Q: The target is the DUF1828 domain-containing protein from Flavonifractor sp. An82.

Target sequence: MKRGSLMKSTDMKIVEIAEAQGWGVSIIDGEYEFETYSPAGEDFIFSIPTNDDPSYVVGSIINYADSFDVDEHVELWIGGRGQNGIPSSIRELVEDAEEIKSMLDDLAEAMRKLVHKEW

Starting minibinder: MKYLPRVRLRKVGGEWDVTATIVPSDAPYAQDHTEEDAEQFARDLQEEMNENMTDREIRIVQRYARRMARQ

Predicted complex (target, then binder):
């Protein structure tokens, strides 16, 4: 590798940061797909459109994380409780969604640090 | 066709009474629910609501019930 290739693109830094926090990252059909597992084993996935300017990707990640509503998430999943690996108690659903929010908040904080360094 | 339970909540004498039926749904979390599944869902939810559910948890269930009533 040449000296210039040691400078990583901001897109690579986004992926590295997310992966360091335990997110799997793929690019599928023009979107970044971020995947992780909740403590109860929910396969939690969210997608962010790619962009030629990576600052929009970072901003979109932060916005998604900040807008995630725990109670709304639980409300959407109540109908499936006790089936397909979904927790059977409302308390477990709330606790699991709170952990998802915590993982999202950690990711958003790391992205804010990246914004400070790059822009 | 996938279904979700439509629940009805009533508080009678300090206790929750929960009933449910199925409604069709295209939501990604909709399941192959039968009416028997909805009845079991209601029994389990009723037991949980009357045991030690917090006010926050009750409000989430009430929001679900209201959403499903609009369907």
């Amino acid at each position: 590798m040449k000296r210039g290739s040691l400078m990583k693109s901001t897109d690579m830094k986004i992926v590295e940061i997310a992966e360091a926090q335990g997110w799997g990252v793929s690019i599928i059909d023009g979107e970044y797909e971020f995947e992780t597992y909740s403590p109860a084993g929910e396969d939690f996935i969210f997608s962010i459109p790619t962009n030629d300017d990576p600052s929009y990707v970072v901003g979109s990640i932060i916005n998604y994380a900040d807008s995630f509503d725990v109670d709304e998430h639980v409300e959407l999943w109540i109908g499936g409780r006790g089936q397909n690996g979904i927790p059977s108690s409302i308390r477990e659903l709330v606790e699991d969604a709170e952990e998802i929010k915590s993982m999202l908040d950690d990711l958003a904080e790391a992205m804010r640090k990246l914004v400070h360094k790059e822009w | 066709m996938k279904y979700l339970p439509r629940v009805r909540l009533r508080k009678v004498g300090g206790e929750w009474d929960v009933t449910a039926t199925i409604v069709p749904s295209d939501a990604p979390y909709a399941q192959d629910h039968t009416e028997e599944d909805a009845e079991q869902f209601a029994r389990d939810l009723q037991e949980e609501m009357n045991e030690n559910m917090t006010d926050r948890e009750i409000r989430i269930v009430q929001r679900y019930a209201r959403r499903m009533a609009r369907q």

A: Every structure and outcome here is a computed prediction, not a laboratory measurement.

Q: What does Y29W/E57R do to the binder?

A: Predicted affinity falls sharply. Loop residue Tyr29 rests against target Leu76 and Trp77, while Glu57, in helix 2, forms a salt bridge with target Arg91. The variant has no reliable pose. Facing Arg91 with another positive charge may be unfavorable, but the larger ring could also contribute.

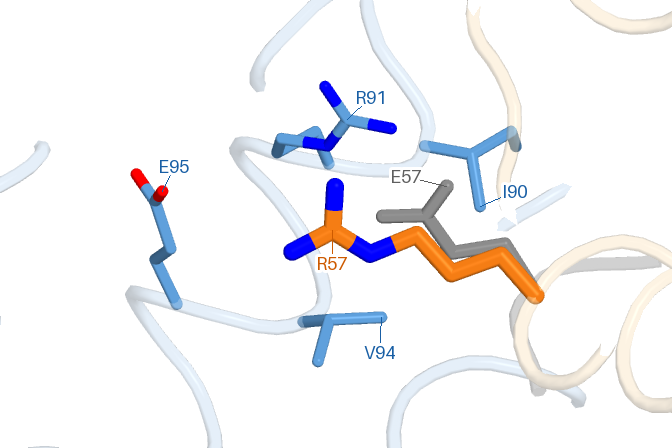
E57R near target Ile90, Arg91, Val94 and Glu95, overlaid on the earlier pose, with the old side chain gray, the new one orange and target residues blue. Only one of the repeated predictions is pictured each time, with dashes for its possible hydrogen bonds; the description keeps to bonds found in a majority of the models.

Q: What about H33L/M53L?

A: There is a large fall in predicted affinity, and the binder's placement is uncertain. His33, on strand 3, hydrogen-bonds to the target's Gly79 backbone, which a leucine side chain cannot do. Loop residue Met53 touches target Ile90, where branched leucine might fit differently. Neither effect is isolated.

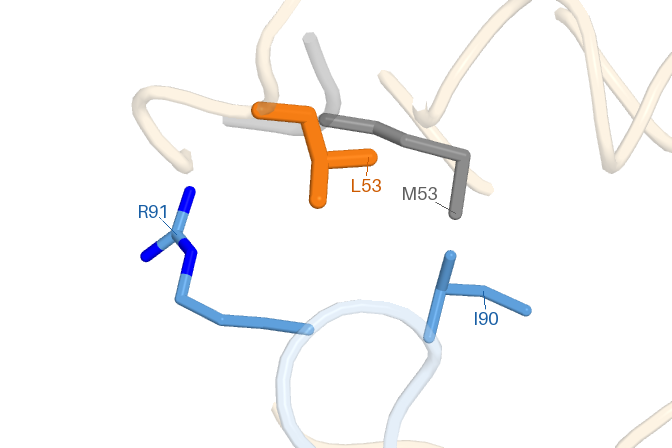
M53L beside target Ile90 and Arg91.

Q: And M53R/I60V?

A: Predicted affinity falls steeply, with no dependable pose. Arginine replaces a nonpolar contact with target Ile90 by a positive charge near target Arg91. Valine shortens the binder's Ile60, which lies against target Asp71, Val74 and Glu75. Either could be responsible.

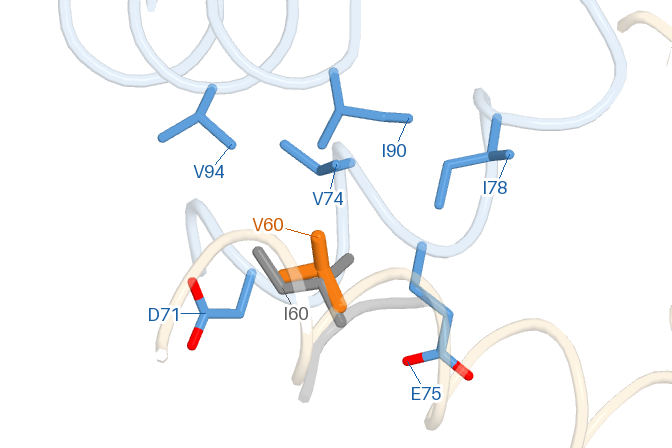
I60V among target Asp71, Val74, Glu75, Ile78 and Ile90.

Q: How does Y29D/H33R fare?

A: Predicted affinity rises, making this the parent sequence. Asp29 keeps tyrosine's contacts with target Leu76 and Trp77 and adds hydrogen bonds to the backbone of Gly79 and Gly80, the latter through its own backbone. Arg33 retains histidine's bond to Gly79, and binder Pro28 now meets Leu76 and Trp77. A short polar residue seems to suit this exposed backbone, though the mutations share the credit.

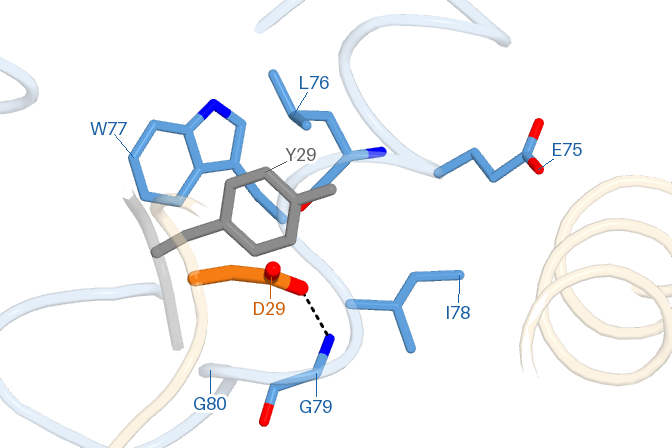
Y29D beside the target stretch from Glu75 to Gly80.

Q: What happens with Q31V, on strand 3?

A: Predicted affinity holds about level, so the parent sequence stays. Gln31 touches target Gly80 and Gln83 and hydrogen-bonds to Asn84. Valine keeps only the Gln83 contact, suggesting the bond is dispensable or is offset by a new one from the binder's Phe41 backbone to target Arg81.

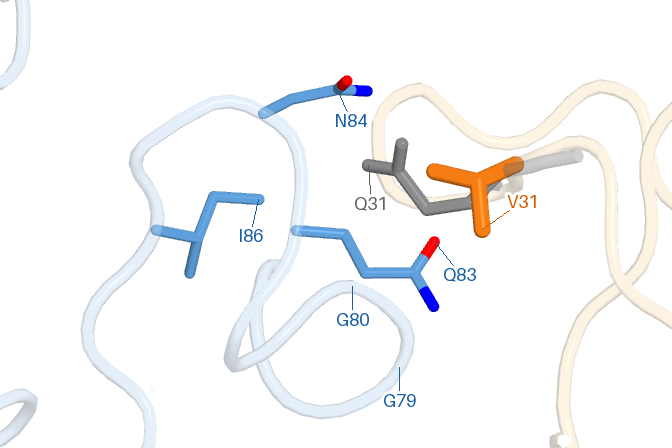
Q31V near target Gly79, Gly80, Gln83 and Asn84.

Q: And R66E/M68V, in helix 2?

A: Predicted affinity rises, and both mutations are carried forward. Neither position touches the target consistently, before or after, and some contacts elsewhere disappear, including the salt bridge from binder Arg67 to target Glu75. The contacts do not explain this gain.

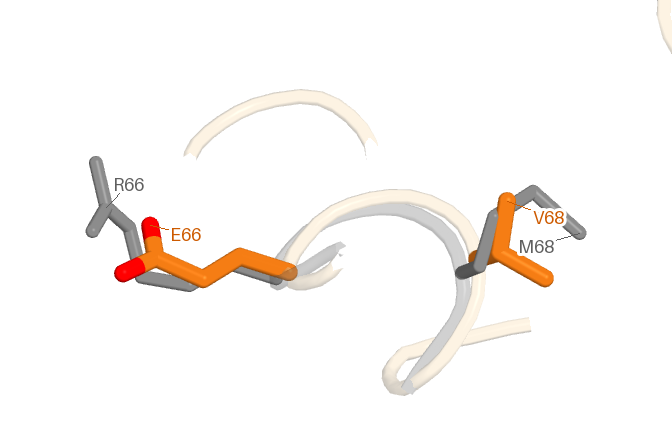
R66E/M68V, with no target residue close enough to draw.

Q: What does M53A do?

A: It brings a rise in predicted affinity and joins the parent sequence. Methionine's contact with target Ile90 goes, and alanine only grazes Arg91. Binder Leu45 regains target Arg81, Arg56 reaches target Val94, and Arg67 recovers its salt bridge, although binder Gln31 and Arg33 lose their hydrogen bonds. A small side chain may let the neighboring helices settle more favorably.

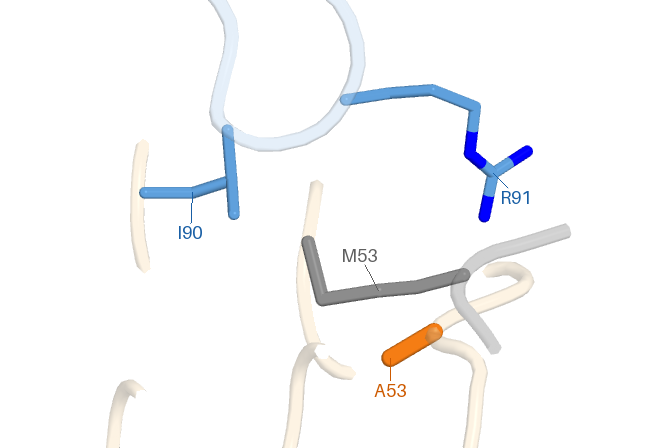
M53A next to target Ile90 and Arg91.

Q: How about L4R/D29E?

A: Predicted affinity falls a long way. On strand 1, Arg4 contacts target Gly79, which leucine only brushes. Glu29 loses aspartate's backbone bonds and close fit against target Leu76 and Trp77, and binder Phe41 and Leu45 leave target Arg81. The extra methylene may misplace the carboxylate, but Arg4 could also be at fault.

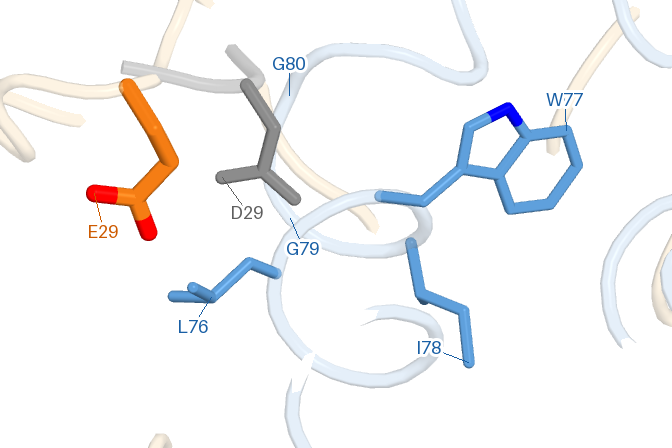
D29E beside target Leu76, Trp77, Ile78, Gly79 and Gly80.

Q: And L4R/E15R?

A: Again the fall in predicted affinity is large. Arg4 meets target Gly79, while position 15, on strand 2, stays off the interface. Binder Asp29, though unchanged, loses its bond to Gly79 and its contacts with target Leu76 and Trp77. Arg4 may disturb that loop, but the charge reversal at 15 cannot be excluded.

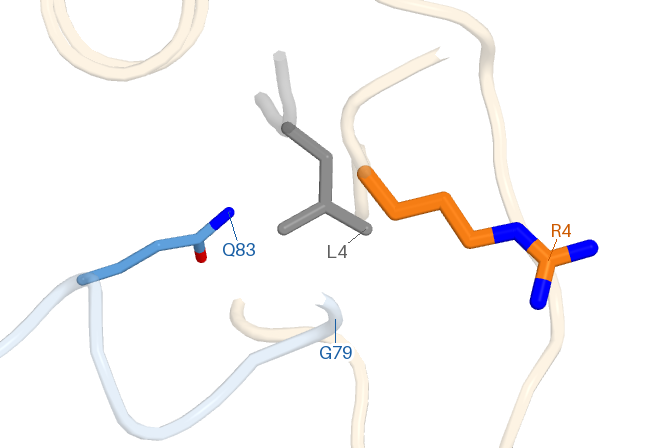
L4R near target Gly79 and Gln83.

Q: What does D29G do by itself?

A: Predicted affinity falls. Glycine makes only faint contact with target Leu76, Gly79 and Gly80, and the backbone bonds vanish. New salt bridges elsewhere do not compensate, which suggests that aspartate's side chain helps anchor the binder loop.

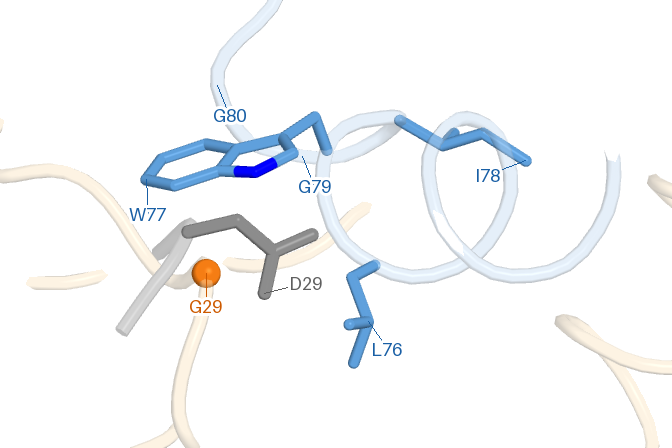
D29G alongside the target stretch from Leu76 to Gly80.

Q: What about R63E, in helix 2?

A: Predicted affinity is essentially unchanged, and the mutation is not kept. Arg63 lies against target Glu72, whereas glutamate just skims Glu75. Tolerating a charge reversal beside these acids suggests that this position contributes little.

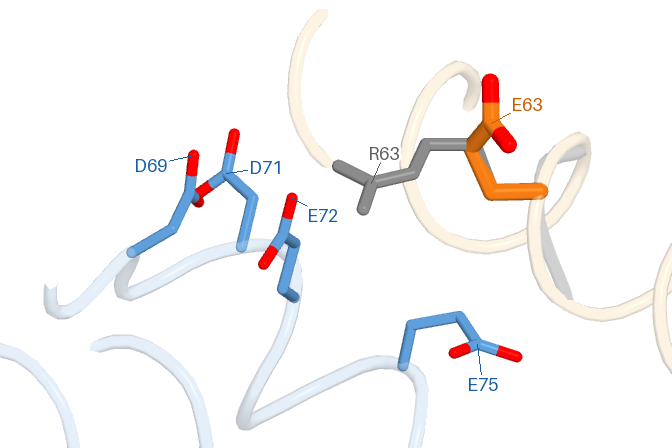
R63E near target Asp69, Asp71, Glu72 and Glu75.

Q: And the combination D29V/R63E?

A: Predicted affinity falls heavily. Glu63 behaves as before, but Val29 loses the backbone bonds and the contacts with target Leu76 and Trp77. Since R63E alone is neutral, valine is the likely cause: its branched, nonpolar side chain cannot hydrogen-bond to the target backbone.

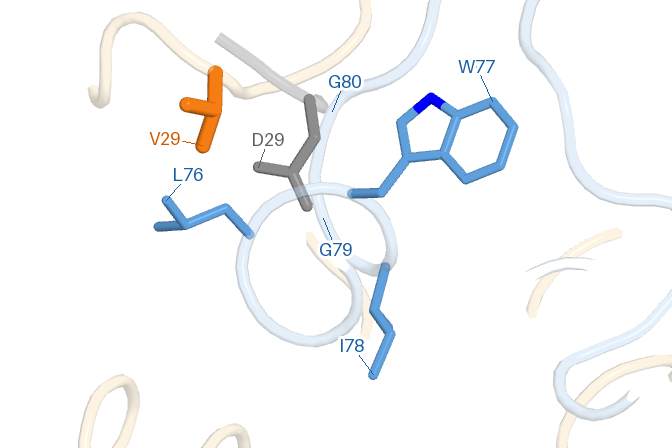
D29V beside target Leu76, Trp77, Ile78, Gly79 and Gly80.

Q: How does E57D fare?

A: This variant shows a fall in predicted affinity. Aspartate still touches target Ile90 but loses glutamate's salt bridge to Arg91, and the binder's Asn52 backbone also lets go of Arg91. The charge is the same, so reach appears to matter.

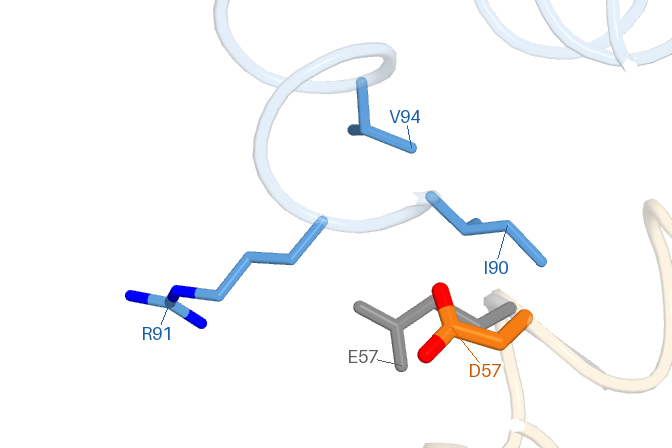
E57D facing target Ile90, Arg91 and Val94.

Q: What about R56K, also in helix 2?

A: Predicted affinity falls sharply. Arg56 forms salt bridges with target Asp71 and Glu98 while resting against Val94. Lysine keeps Glu98 and Val94 but loses Asp71. Arginine's broad guanidinium group can probably span the acids in a way that lysine's amine cannot.

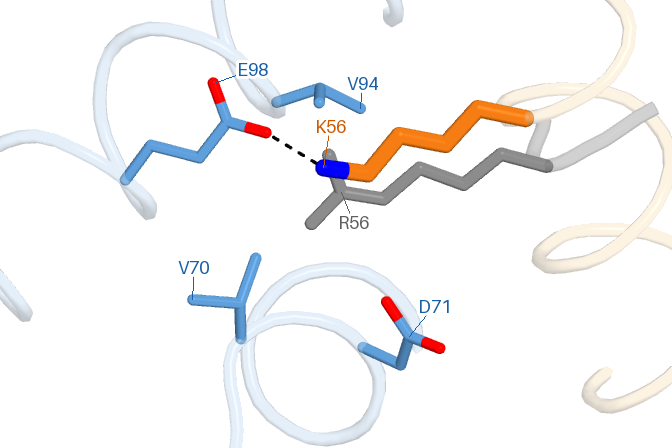
R56K among target Val70, Asp71, Val94 and Glu98.

Q: And R56Q/R67Q?

A: The result is a large fall in predicted affinity. Gln56 keeps only a hydrogen bond to target Asp71. Gln67 hardly reaches target Glu75, losing arginine's salt bridge and backbone bond, and binder Asp29 slips too. Removing positive charge opposite these acids is plausibly costly, though each mutation's share is unknown.

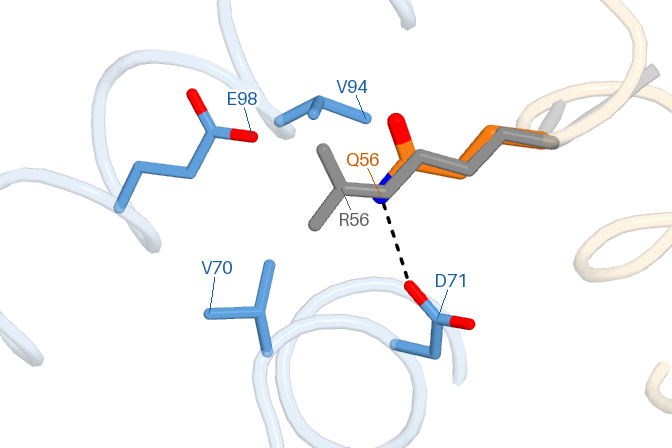
R56Q near target Val70, Asp71, Val94 and Glu98.

Q: What does R63K do?

A: Predicted affinity hardly moves, and the parent sequence stands. Like glutamate, lysine gives up the contact with target Glu72 and only grazes Glu75. Either charge appears acceptable here.

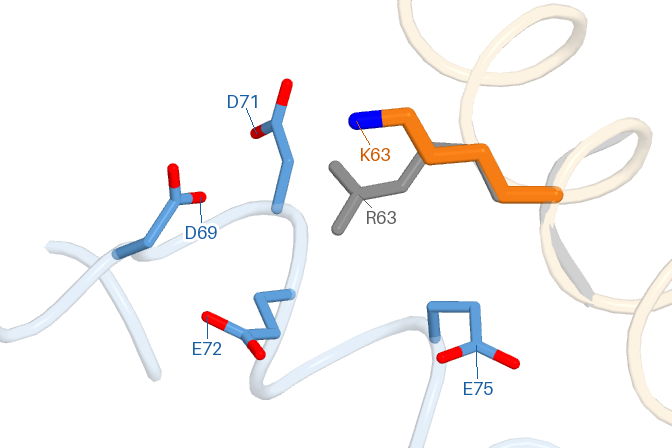
R63K beside target Asp69, Asp71, Glu72 and Glu75.

Q: How about D29N/Q31P?

A: Predicted affinity falls. Asn29 touches target Trp77 and hydrogen-bonds to the Leu76 backbone instead of Gly79 and Gly80. Pro31 keeps glutamine's contact with target Gln83. Asparagine's amide may prefer different partners from a carboxylate, but proline could also strain the strand.

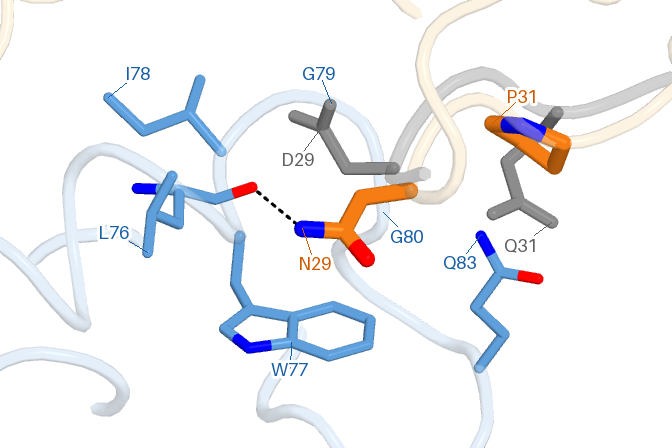
D29N/Q31P near target Leu76 through Gly80 and Gln83.

Q: And L4I/V61Y?

A: Predicted affinity falls substantially. Ile4 gains contact with target Gly79. In helix 2, Val61 only brushes target Ile78, whereas tyrosine presses against Ile78 and Ile90 and hydrogen-bonds to Arg81. However, binder Leu45 and Glu48 lose their close fit with Ile90. The ring may crowd out helix 1, although its effect is not isolated.

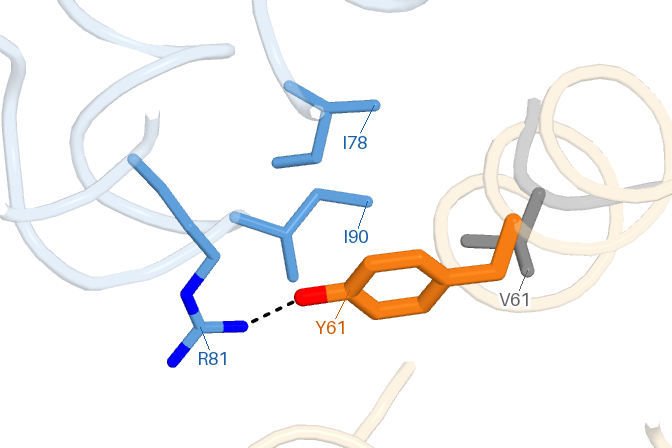
V61Y among target Ile78, Arg81 and Ile90.

Q: What happens with L4R/D29N?

A: Predicted affinity falls steeply. Arg4, like leucine, only skims target Gly79. Asn29 loses aspartate's backbone bonds and lies loosely by target Gly80 and Arg81, while binder Gln31 and Phe41 lose contacts as well. The loop appears displaced, but neither mutation is tested alone.

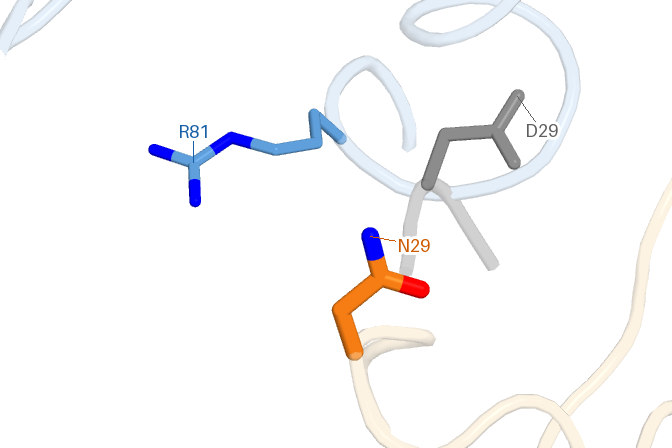
D29N near target Arg81, with the old binder overlaid on the new pose.

Q: Which design comes out best overall?

A: The parent sequence carrying Y29D/H33R/M53A/R66E/M68V. Its predicted affinity is far above that of the start, and its interface is modelled with confidence.

Final sequence: MKYLPRVRLRKVGGEWDVTATIVPSDAPDAQDRTEEDAEQFARDLQEEMNENATDREIRIVQRYAERVARQ

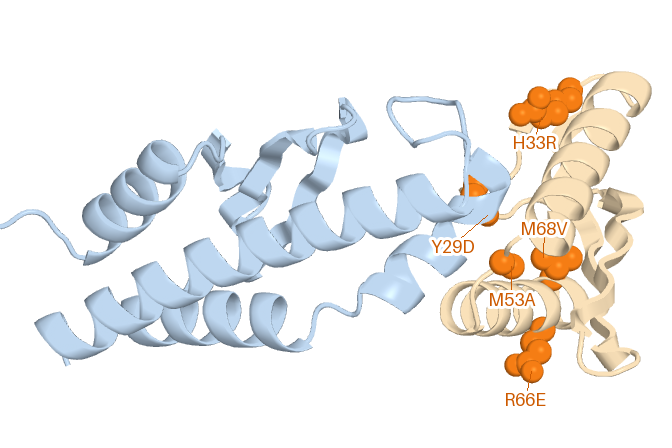
The whole final complex, with the target pale blue, the binder pale orange and the side chains that differ from the start as orange spheres.

Q: What does this target want from a binder?

A: The predictions favor aspartate at binder position 29, lying against target Leu76 and Trp77 and bonding to the backbone at Gly79 and Gly80. They favor arginine at 56, spanning target Asp71 and Glu98, and glutamate at 57, long enough to reach target Arg91. Binder Arg67 pairs with target Glu75, though its contribution is not isolated.

Around these polar anchors, binder Phe41, Leu45, Ile60 and Tyr64 supply nonpolar surface against target Val74, Ile78, Gly79, Arg81 and Ile90, while binder Glu48 bonds to the backbone of Ile90 and Arg91. Small alanine is favored at 53, and positions 31 and 63 appear tolerant.

The predictions argue against replacing Asp29 or Arg56, or shortening Glu57, even with a close chemical relative. Arginine at 4 and tyrosine at 61 also look unfavorable, although both appear only alongside other mutations.